Residue replacements in a nanobody against a YcgL domain protein

The target was the YcgL domain-containing protein CAL65_18275 from Gammaproteobacteria.

Target sequence: MHCSIYKGRRNEDTYLFIPCKDDFSSVPEAVLKALGEPIHVMDLVLTPERRLARSEAKEVLSGLLHKGCYVQLPPRDEELL

Starting nanobody, numbered sequentially along its chain: QVQLQESGGGLVQAGGSLRLSCAASRSLSDFYSMNWYRQPPGMQRELVATIISKNLIAYADSVKGRFTISRDRARNTVYLQMNSLKPEDTGVYYCNAHDRRSESPSDGEYWGQGTQVTVSS

Folding the sequences together gives this model.
């Protein structure tokens, strides 16, 4: 599955994955407000077996398929809500 | 499956303060976003404040400098501290959350029932 990865200008520890480059229509308003202007980081082809540094590929694929986006949070537990 | 319960609304004079609470039925770490919206009389619901992480917080321009969103992980509660209230801040305030877990049968978005805030001049 193709996806495009973005970050916010002020916070480099939170990333947004979407299935279509530059199509933010399925991204919650609150997420876009918090990130500000999205900055494109990279594109990748995602499979269930793909190793990702901070997320399980299956979780990302599920978010892209069911919600139209996936928000990757910082790896440290103290930075979660 | 997820319940959000707002409290702390009421009637207050202009210039006053209120603190709204949103208690979640699950750990806050289950959500990637918790948000406050408001619906002024006769208008559409609008985003007021959002928190995604400890350091990723945003506000509507109309409330910047007066409102502060925060959380208490031990109580599974998010707060909205509202200072220097104006009559324009009148409306129903809603808590909103987005589920971090991707296996939810819904779109993973949850809303509370709302709490009325009325600011008199």
């Amino acid at each position: 599955m193709h996806c495009s990865i973005y970050k916010g200008r002020r916070n480099e520890d939170t990333y947004l994955f979407i299935p279509c480059k530059d199509d933010f229509s399925s991204v919650p308003e609150a997420v876009l407000k918090a990130l500000g202007e999205p900055i494109h980081v990279m594109d990748l082809v995602l499979t269930p077996e793909r190793r990702l540094a901070r997320s399980e590929a299956k979780e990302v694929l599920s978010g892209l398929l069911h919600k139209g986006c996936y928000v990757q949070l910082p790896p440290r537990d103290e930075e979660l809500l | 499956q997820v319940q959000l319960q707002e409290s702390g609304g009421g009637l207050v004079q202009a210039g006053g303060s209120l603190r709204l609470s949103c208690a979640a039925s699950r750990s806050l770490s289950d959500f990637y976003s918790m948000n406050w919206y408001r619906q002024p009389p006769g208008m559409q619901r609008e985003l007021v404040a959002t928190i995604i992480s400890k350091n990723l917080i945003a506000y509507a321009d109309s409330v910047k400098g007066r409102f502060t969103i925060s959380r208490d992980r031990a109580r599974n509660t998010v707060y909205l501290q509202m200072n220097s209230l104006k009559p324009e801040d009148t409306g129903v305030y809603y808590c909103n959350a987005h589920d971090r877990r991707s296996e939810s049968p819904s779109d993973g978005e949850y809303w509370g029932q709302g709490t009325q805030v009325t600011v008199s001049s």

All structures and effects on binding were computed, not measured.

The first variant was L28V+A58W. Binder L28 in CDR1 had rested on target L81, and A58 in CDR2 on target K33. The predicted verdict was stabilizing for binding, and this became the running best. W58 covered target K33 and A34, while the shorter V28 lost target L81. The broad indole may have outweighed that loss, although neither replacement was tested alone.

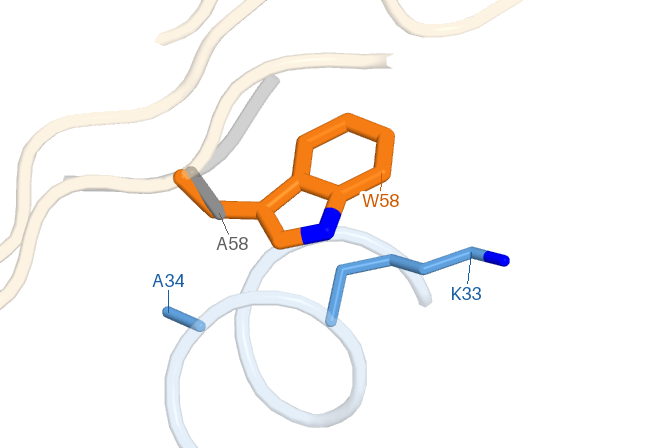
A58W beside target K33 and A34, with the old side chain gray, the new one orange and target residues blue. Only one of the repeated predictions is pictured each time, with dashes for its possible hydrogen bonds; the discussion ignores those that don't recur across predictions.

Next came V28L+S33L+R101Y+E103D. Binder V28 and S33 had lacked steady contacts, R101 had made a backbone hydrogen bond to target K67, and E103 had grazed target S62. The set strengthened the modelled interaction and was carried forward. L28 regained target L81, L33 met target P28, A30 and V31, Y101 lay against target E59, and D103 stayed peripheral. Added nonpolar packing was a plausible cause.

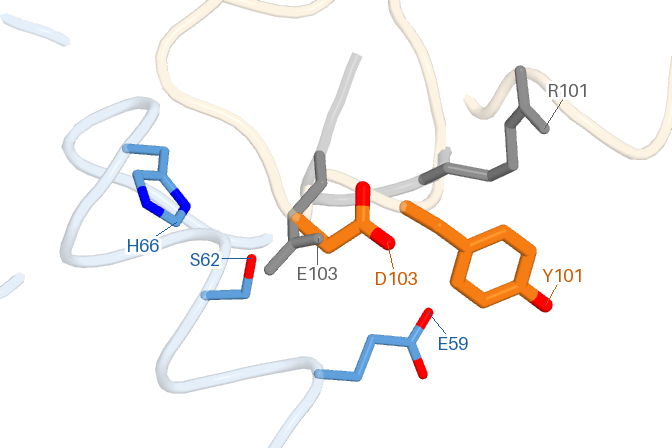
R101Y+E103D with target E59, S62 and H66.

In I51W+K54H, the original isoleucine had touched target L81, and the lysine had lain against target E79, their backbones hydrogen-bonded. Compared with the running best, predicted affinity was about the same, and the pair was not kept. W51 had no steady contact, while H54 bonded to target D77 and binder S102 gained contacts with target S62 and H66, perhaps offsetting the losses.

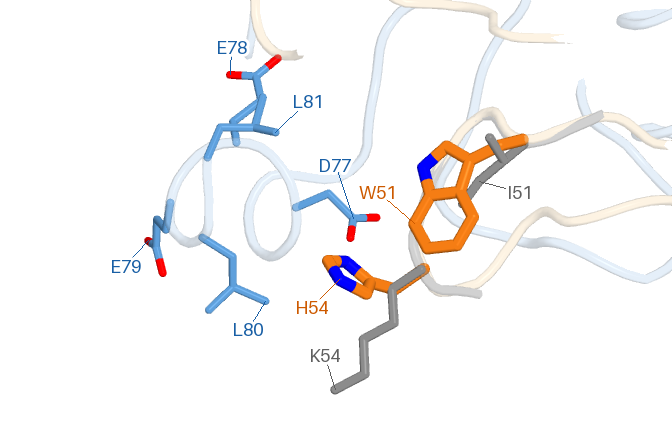
I51W+K54H with target residues D77 through L81.

W58S+S102A removed the indole from target K33 and A34 and replaced a serine whose backbone bonded to target S62. Binding was predicted to remain essentially unchanged, so the running best stood. S58 still touched target A34, and A102 met target S62 and H66. A large residue at binder position 58 thus appeared dispensable, at least alongside A102.

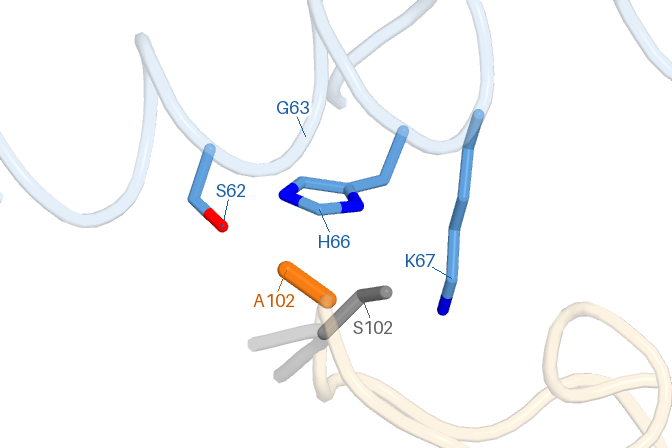
S102A with target S62, G63, H66 and K67.

N35M+K54N+L56E+Y101N altered all three binding loops. Binder N35 had brushed target A30, K54 had engaged target E79, L56 had sat among target N11, T14 and A34, and Y101 had touched target E59. The replacements yielded a much looser predicted binder and were discarded. No reliable pose emerged to explain this, though a charge at the packed position 56 may have been costly.

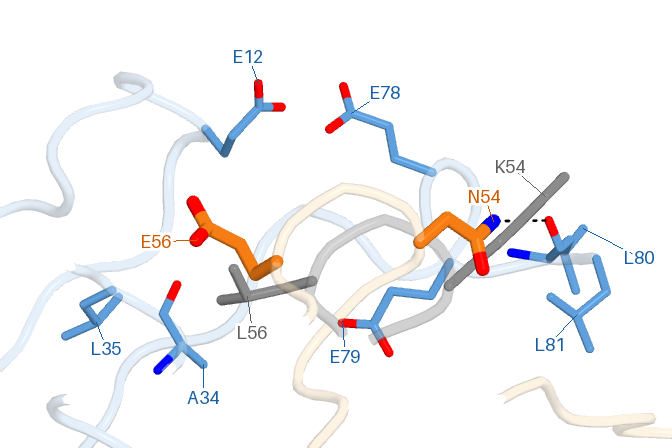
K54N+L56E with target A34, L35, E78 and E79.

T50D+L56Y replaced a threonine lying on target A30 and the same leucine among target N11, T14 and A34. The computed verdict was strongly destabilizing, and the pair was dropped. The binder could not be placed with confidence, so burial of a carboxylate and crowding by the tyrosine remained only possibilities.

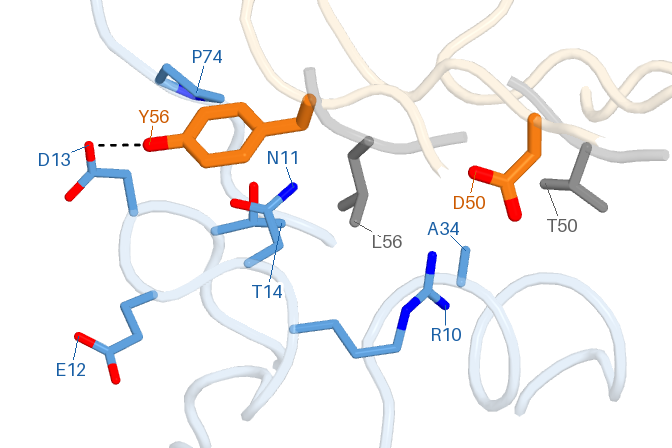
T50D+L56Y with target R10, N11, T14 and A34.

Before I52W+N55Q+Y101R+S102Y, binder I52 had contacted target V31, N55 had skimmed target N11 and E79, and Y101 and S102 had engaged target E59 and S62, respectively. The combination greatly weakened the predicted interaction and was set aside. W52 spread over target T14, V31, A34, L35 and V71, and Y102 reached target E59 and Y70, but Q55 and R101 made little contact. Binder L56 lost target T14 and A34, suggesting that the indole displaced it.

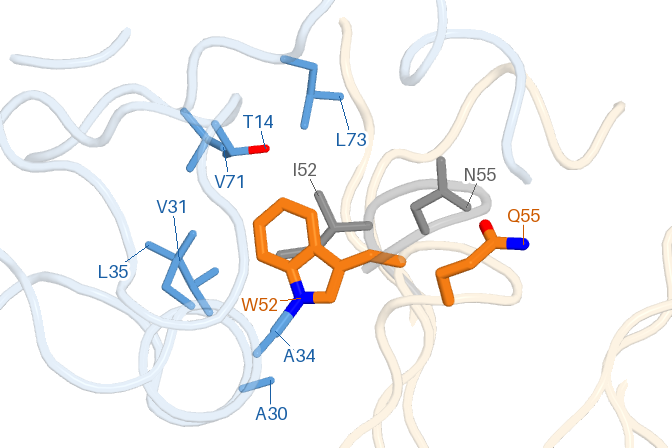
I52W+N55Q with target T14, V31, A34, L35 and V71.

Y32N+G108S exchanged a tyrosine seated on target V71 and L73 and a glycine at the edge of target K67. Relative to the running best, which was retained, the variant showed a large loss of predicted affinity. N32 only grazed target L80, binder L33 lost target P28 and A30, and S108 remained marginal. A small polar amide probably could not cover the hydrophobic surface as the ring had.

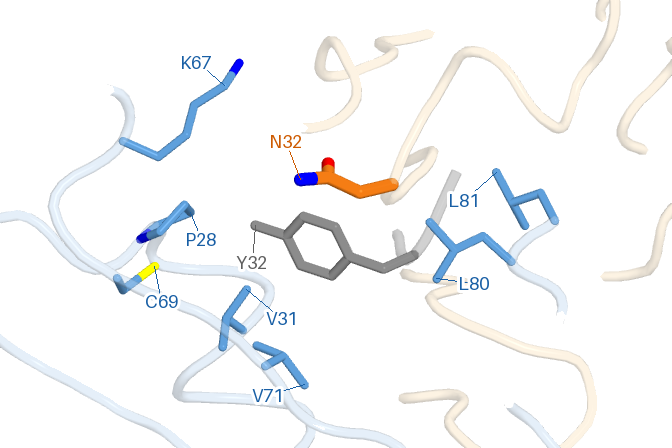
Y32N with target P28, V31, V71 and L80.

S104H+G108W changed two CDR3 residues that had only skirted target H66 and K67, respectively. The calculations left binding about where it was, and neither replacement was adopted. H104 found no steady partner, while W108 leaned on target K67 and binder L33 lost target P28. These peripheral positions seemed to tolerate bulk without profiting from it.

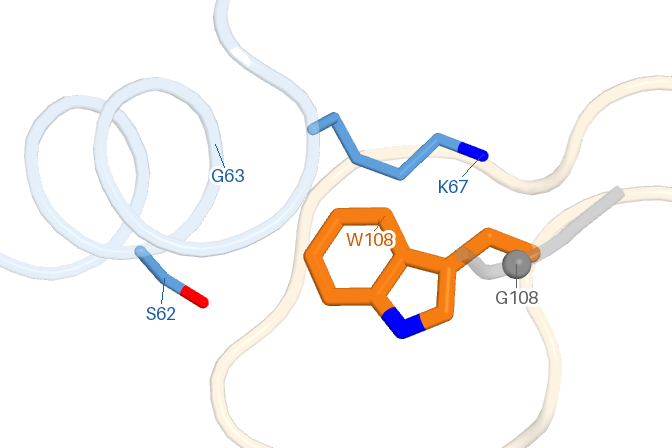
G108W with target S62, G63 and K67.

In T50F+R100Q, the threonine had rested on target A30, and the arginine had loosely bordered target E59, K67, L73 and L80. The pair gave a far looser binder in the predictions and was rejected. F50 reached target A30, K33 and A34, while Q100 met target Y70 and V71, bonding to the latter's backbone. However, binder L56 lost target T14 and binder W58 lost target A34, so the phenyl ring may have crowded its neighbors.

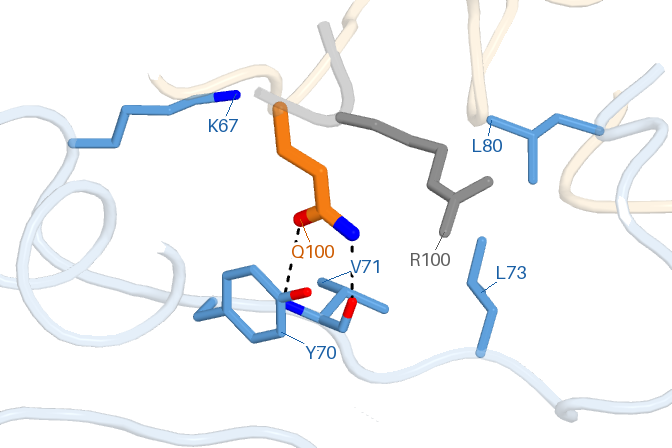
R100Q with target K67, Y70, V71 and L73.

K54L+S102P replaced the lysine paired with target E79 and the serine bonded through its backbone to target S62. The predicted effect was strongly stabilizing, making this the running best. L54 preserved both the packing and the backbone bond with target E79, and P102 settled against target E59 and S62. Binder N55 gained a hydrogen bond to target E79, and binder R73 added packing against target D77. Proline may have stiffened CDR3 while leucine helped seat CDR2, but their contributions were not separated.

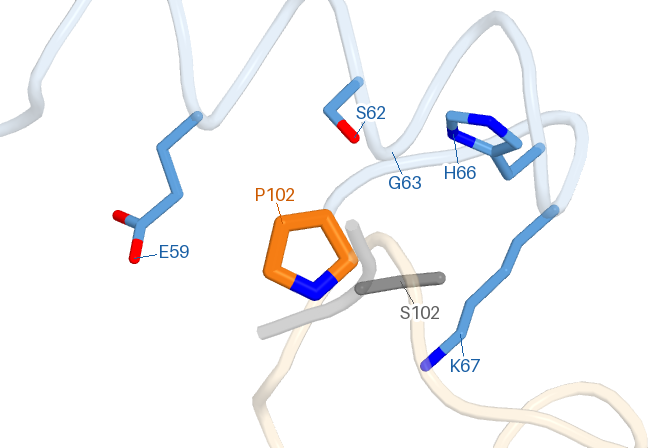
S102P with target E59, S62, H66 and K67.

I51F+R100D altered an isoleucine touching target L81 and an arginine just reaching target L73 and L80. It sharply weakened the modelled interaction and was not kept. F51 lost steady contact, D100 merely brushed target K67 and Y70, binder L28 left target L81, and binder Y32 left target V31 and L73. Since tryptophan had been tolerated at position 51 in an earlier pair, the charge reversal was the likelier cause.

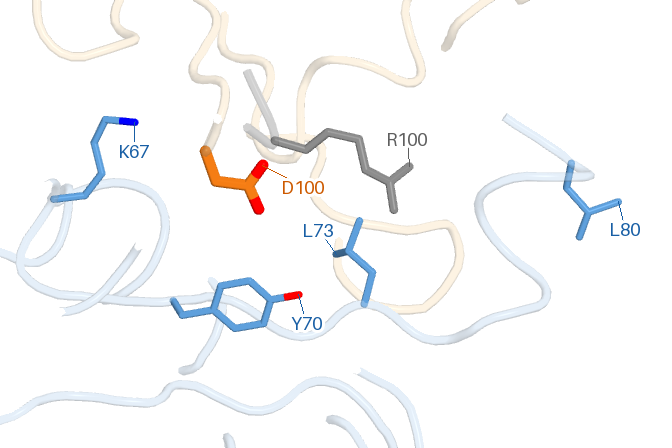
R100D with target K67, Y70, L73 and L80.

I52F+L56M changed two aliphatic residues sharing target A34, with I52 also on target V31 and L56 on target N11 and T14. Predicted affinity fell far below that of the running best, which stood. Both new residues kept those partners, F52 adding target V71 and M56 adding target L35. Yet binder L54 lost its packing against target E79, and binder W58 left target A34. The new shapes may have disturbed the surrounding fit.

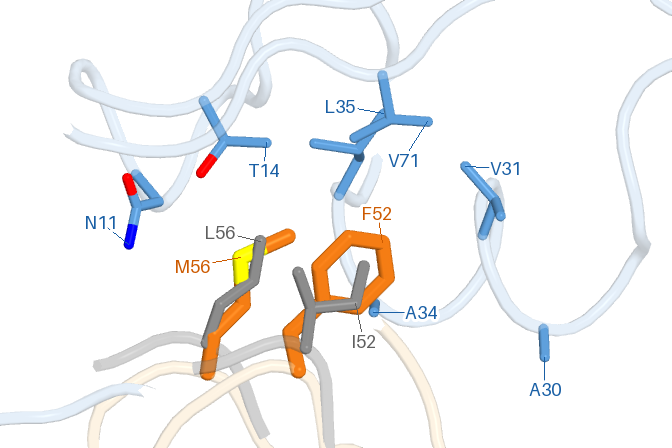
I52F+L56M with target N11, T14, V31, A34, L35 and V71.

Y32F+D103P removed the hydroxyl from the ring on target V31, V71 and L73, and replaced an aspartate grazing target S62 and H66. Binding was predicted to weaken greatly, and the variant was dropped. Without a dependable pose, the missing hydroxyl could not be distinguished from possible strain caused by consecutive prolines.

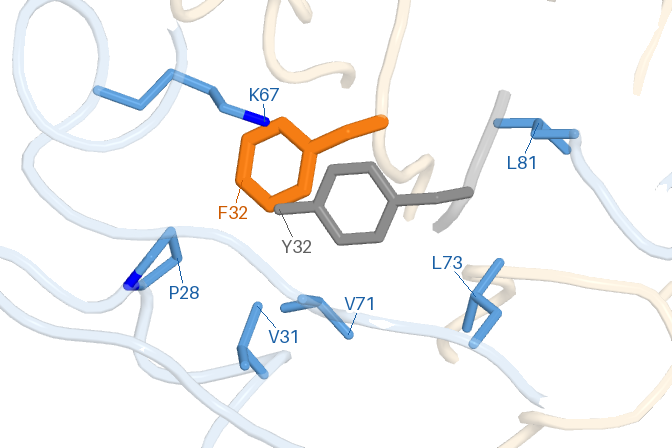
Y32F with target V31, V71 and L73.

F31L+N35I involved binder residues in only glancing contact with target L81 and A30, respectively. It produced a much looser computed binder and was discarded. I35 pressed against target A30, but L31 had no steady contact, and binder L28, M34 and I51 all lost target L81. Disruption of the pocket around that leucine was the likely reason.

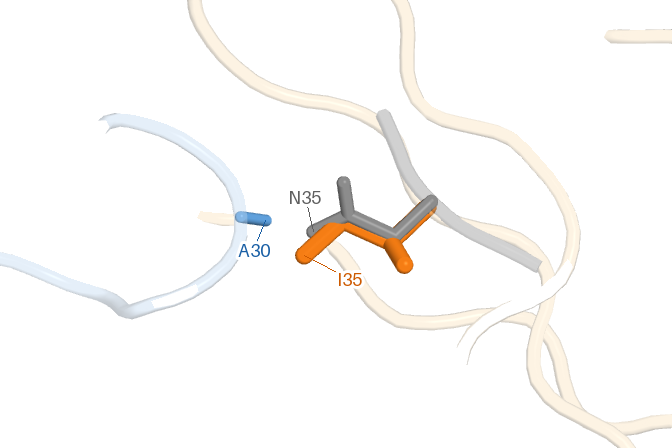
N35I with target A30.

In L33V+N35F, the leucine had lain on target A30 and the asparagine had scarcely reached it. The predicted verdict was strongly destabilizing, leaving the running best in place. No trustworthy pose was available, although a shorter residue at 33 and a bulky one at 35 might have spoiled the fit against the target helix.

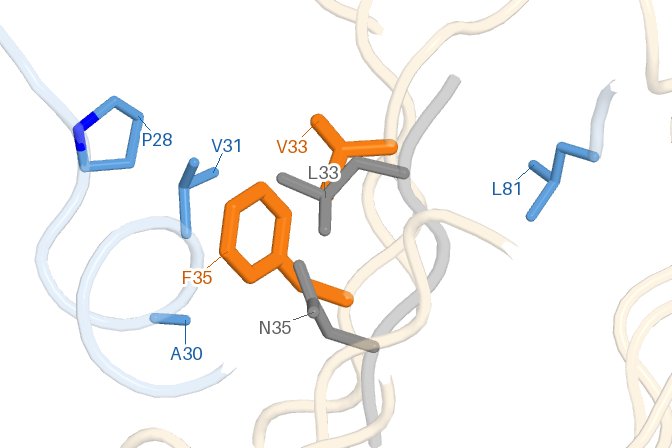
L33V+N35F with target P28, A30 and V31.

S29T+Y32H replaced a serine at the fringe of target L81 and the tyrosine on target V31, V71 and L73. The pair severely weakened the predicted interaction and was not adopted. T29 stayed marginal, while H32 only skimmed target K67 and L81. Binder R73 lost packing against target D77 and L81, and binder D99 lost its salt bridge to target K67. The smaller, more polar ring probably suited the hydrophobic patch poorly.

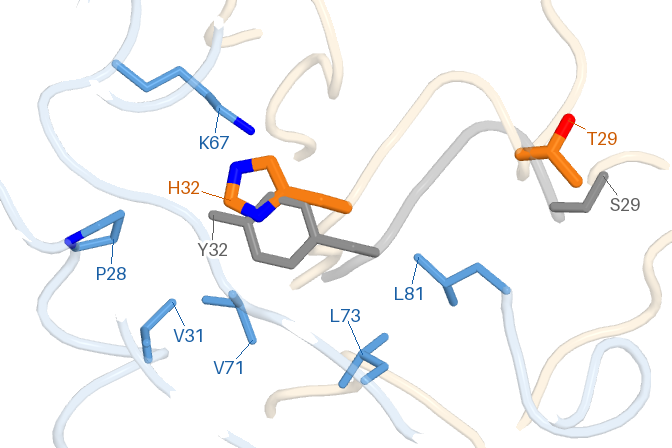
S29T+Y32H with target V31, K67, V71, L73 and L81.

The best design overall carried S33L+K54L+A58W+R101Y+S102P+E103D. It had a confidently modelled interface and was predicted to bind far better than the starting nanobody.

Final sequence: QVQLQESGGGLVQAGGSLRLSCAASRSLSDFYLMNWYRQPPGMQRELVATIISLNLIWYADSVKGRFTISRDRARNTVYLQMNSLKPEDTGVYYCNAHDRYPDSPSDGEYWGQGTQVTVSS

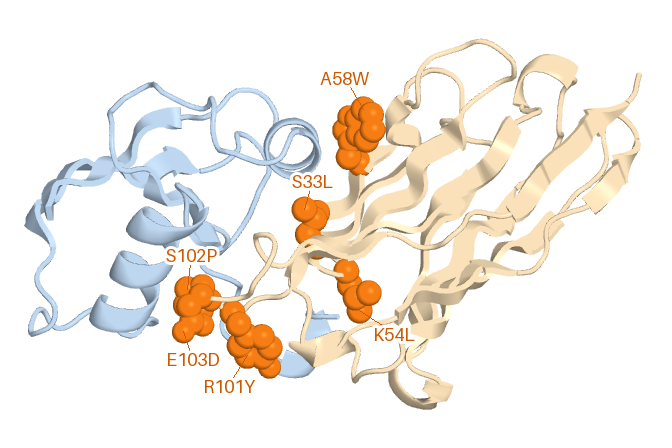
The final complex, with the target pale blue, the binder pale orange and side chains that differ from the start as orange spheres.

Taken together, the predictions favored closely fitted nonpolar contacts: binder Y32 on target V31, V71 and L73, and binder L33, L47, T50, I52 and L56 along the target helix spanning E29 to L35. The target's C-terminal L81 was held by binder L28, M34 and I51, while binder R71 and R73 hydrogen-bonded to the backbone of that tail. Salt bridges joined binder R73 to target D77 and binder D99 to target K67. The largest predicted gain came jointly from leucine at binder position 54, beside target E79, and proline at 102, against target E59 and S62.

Binder positions 58, 104 and 108 appeared permissive. The predictions disfavored every variant that replaced binder Y32, L56 or R100, put an aromatic residue at 52, put aspartate or phenylalanine at 50, or made 35 hydrophobic, although each such replacement came with others. Extra contacts from a larger side chain were not favored when established neighbors lost their hold on the target.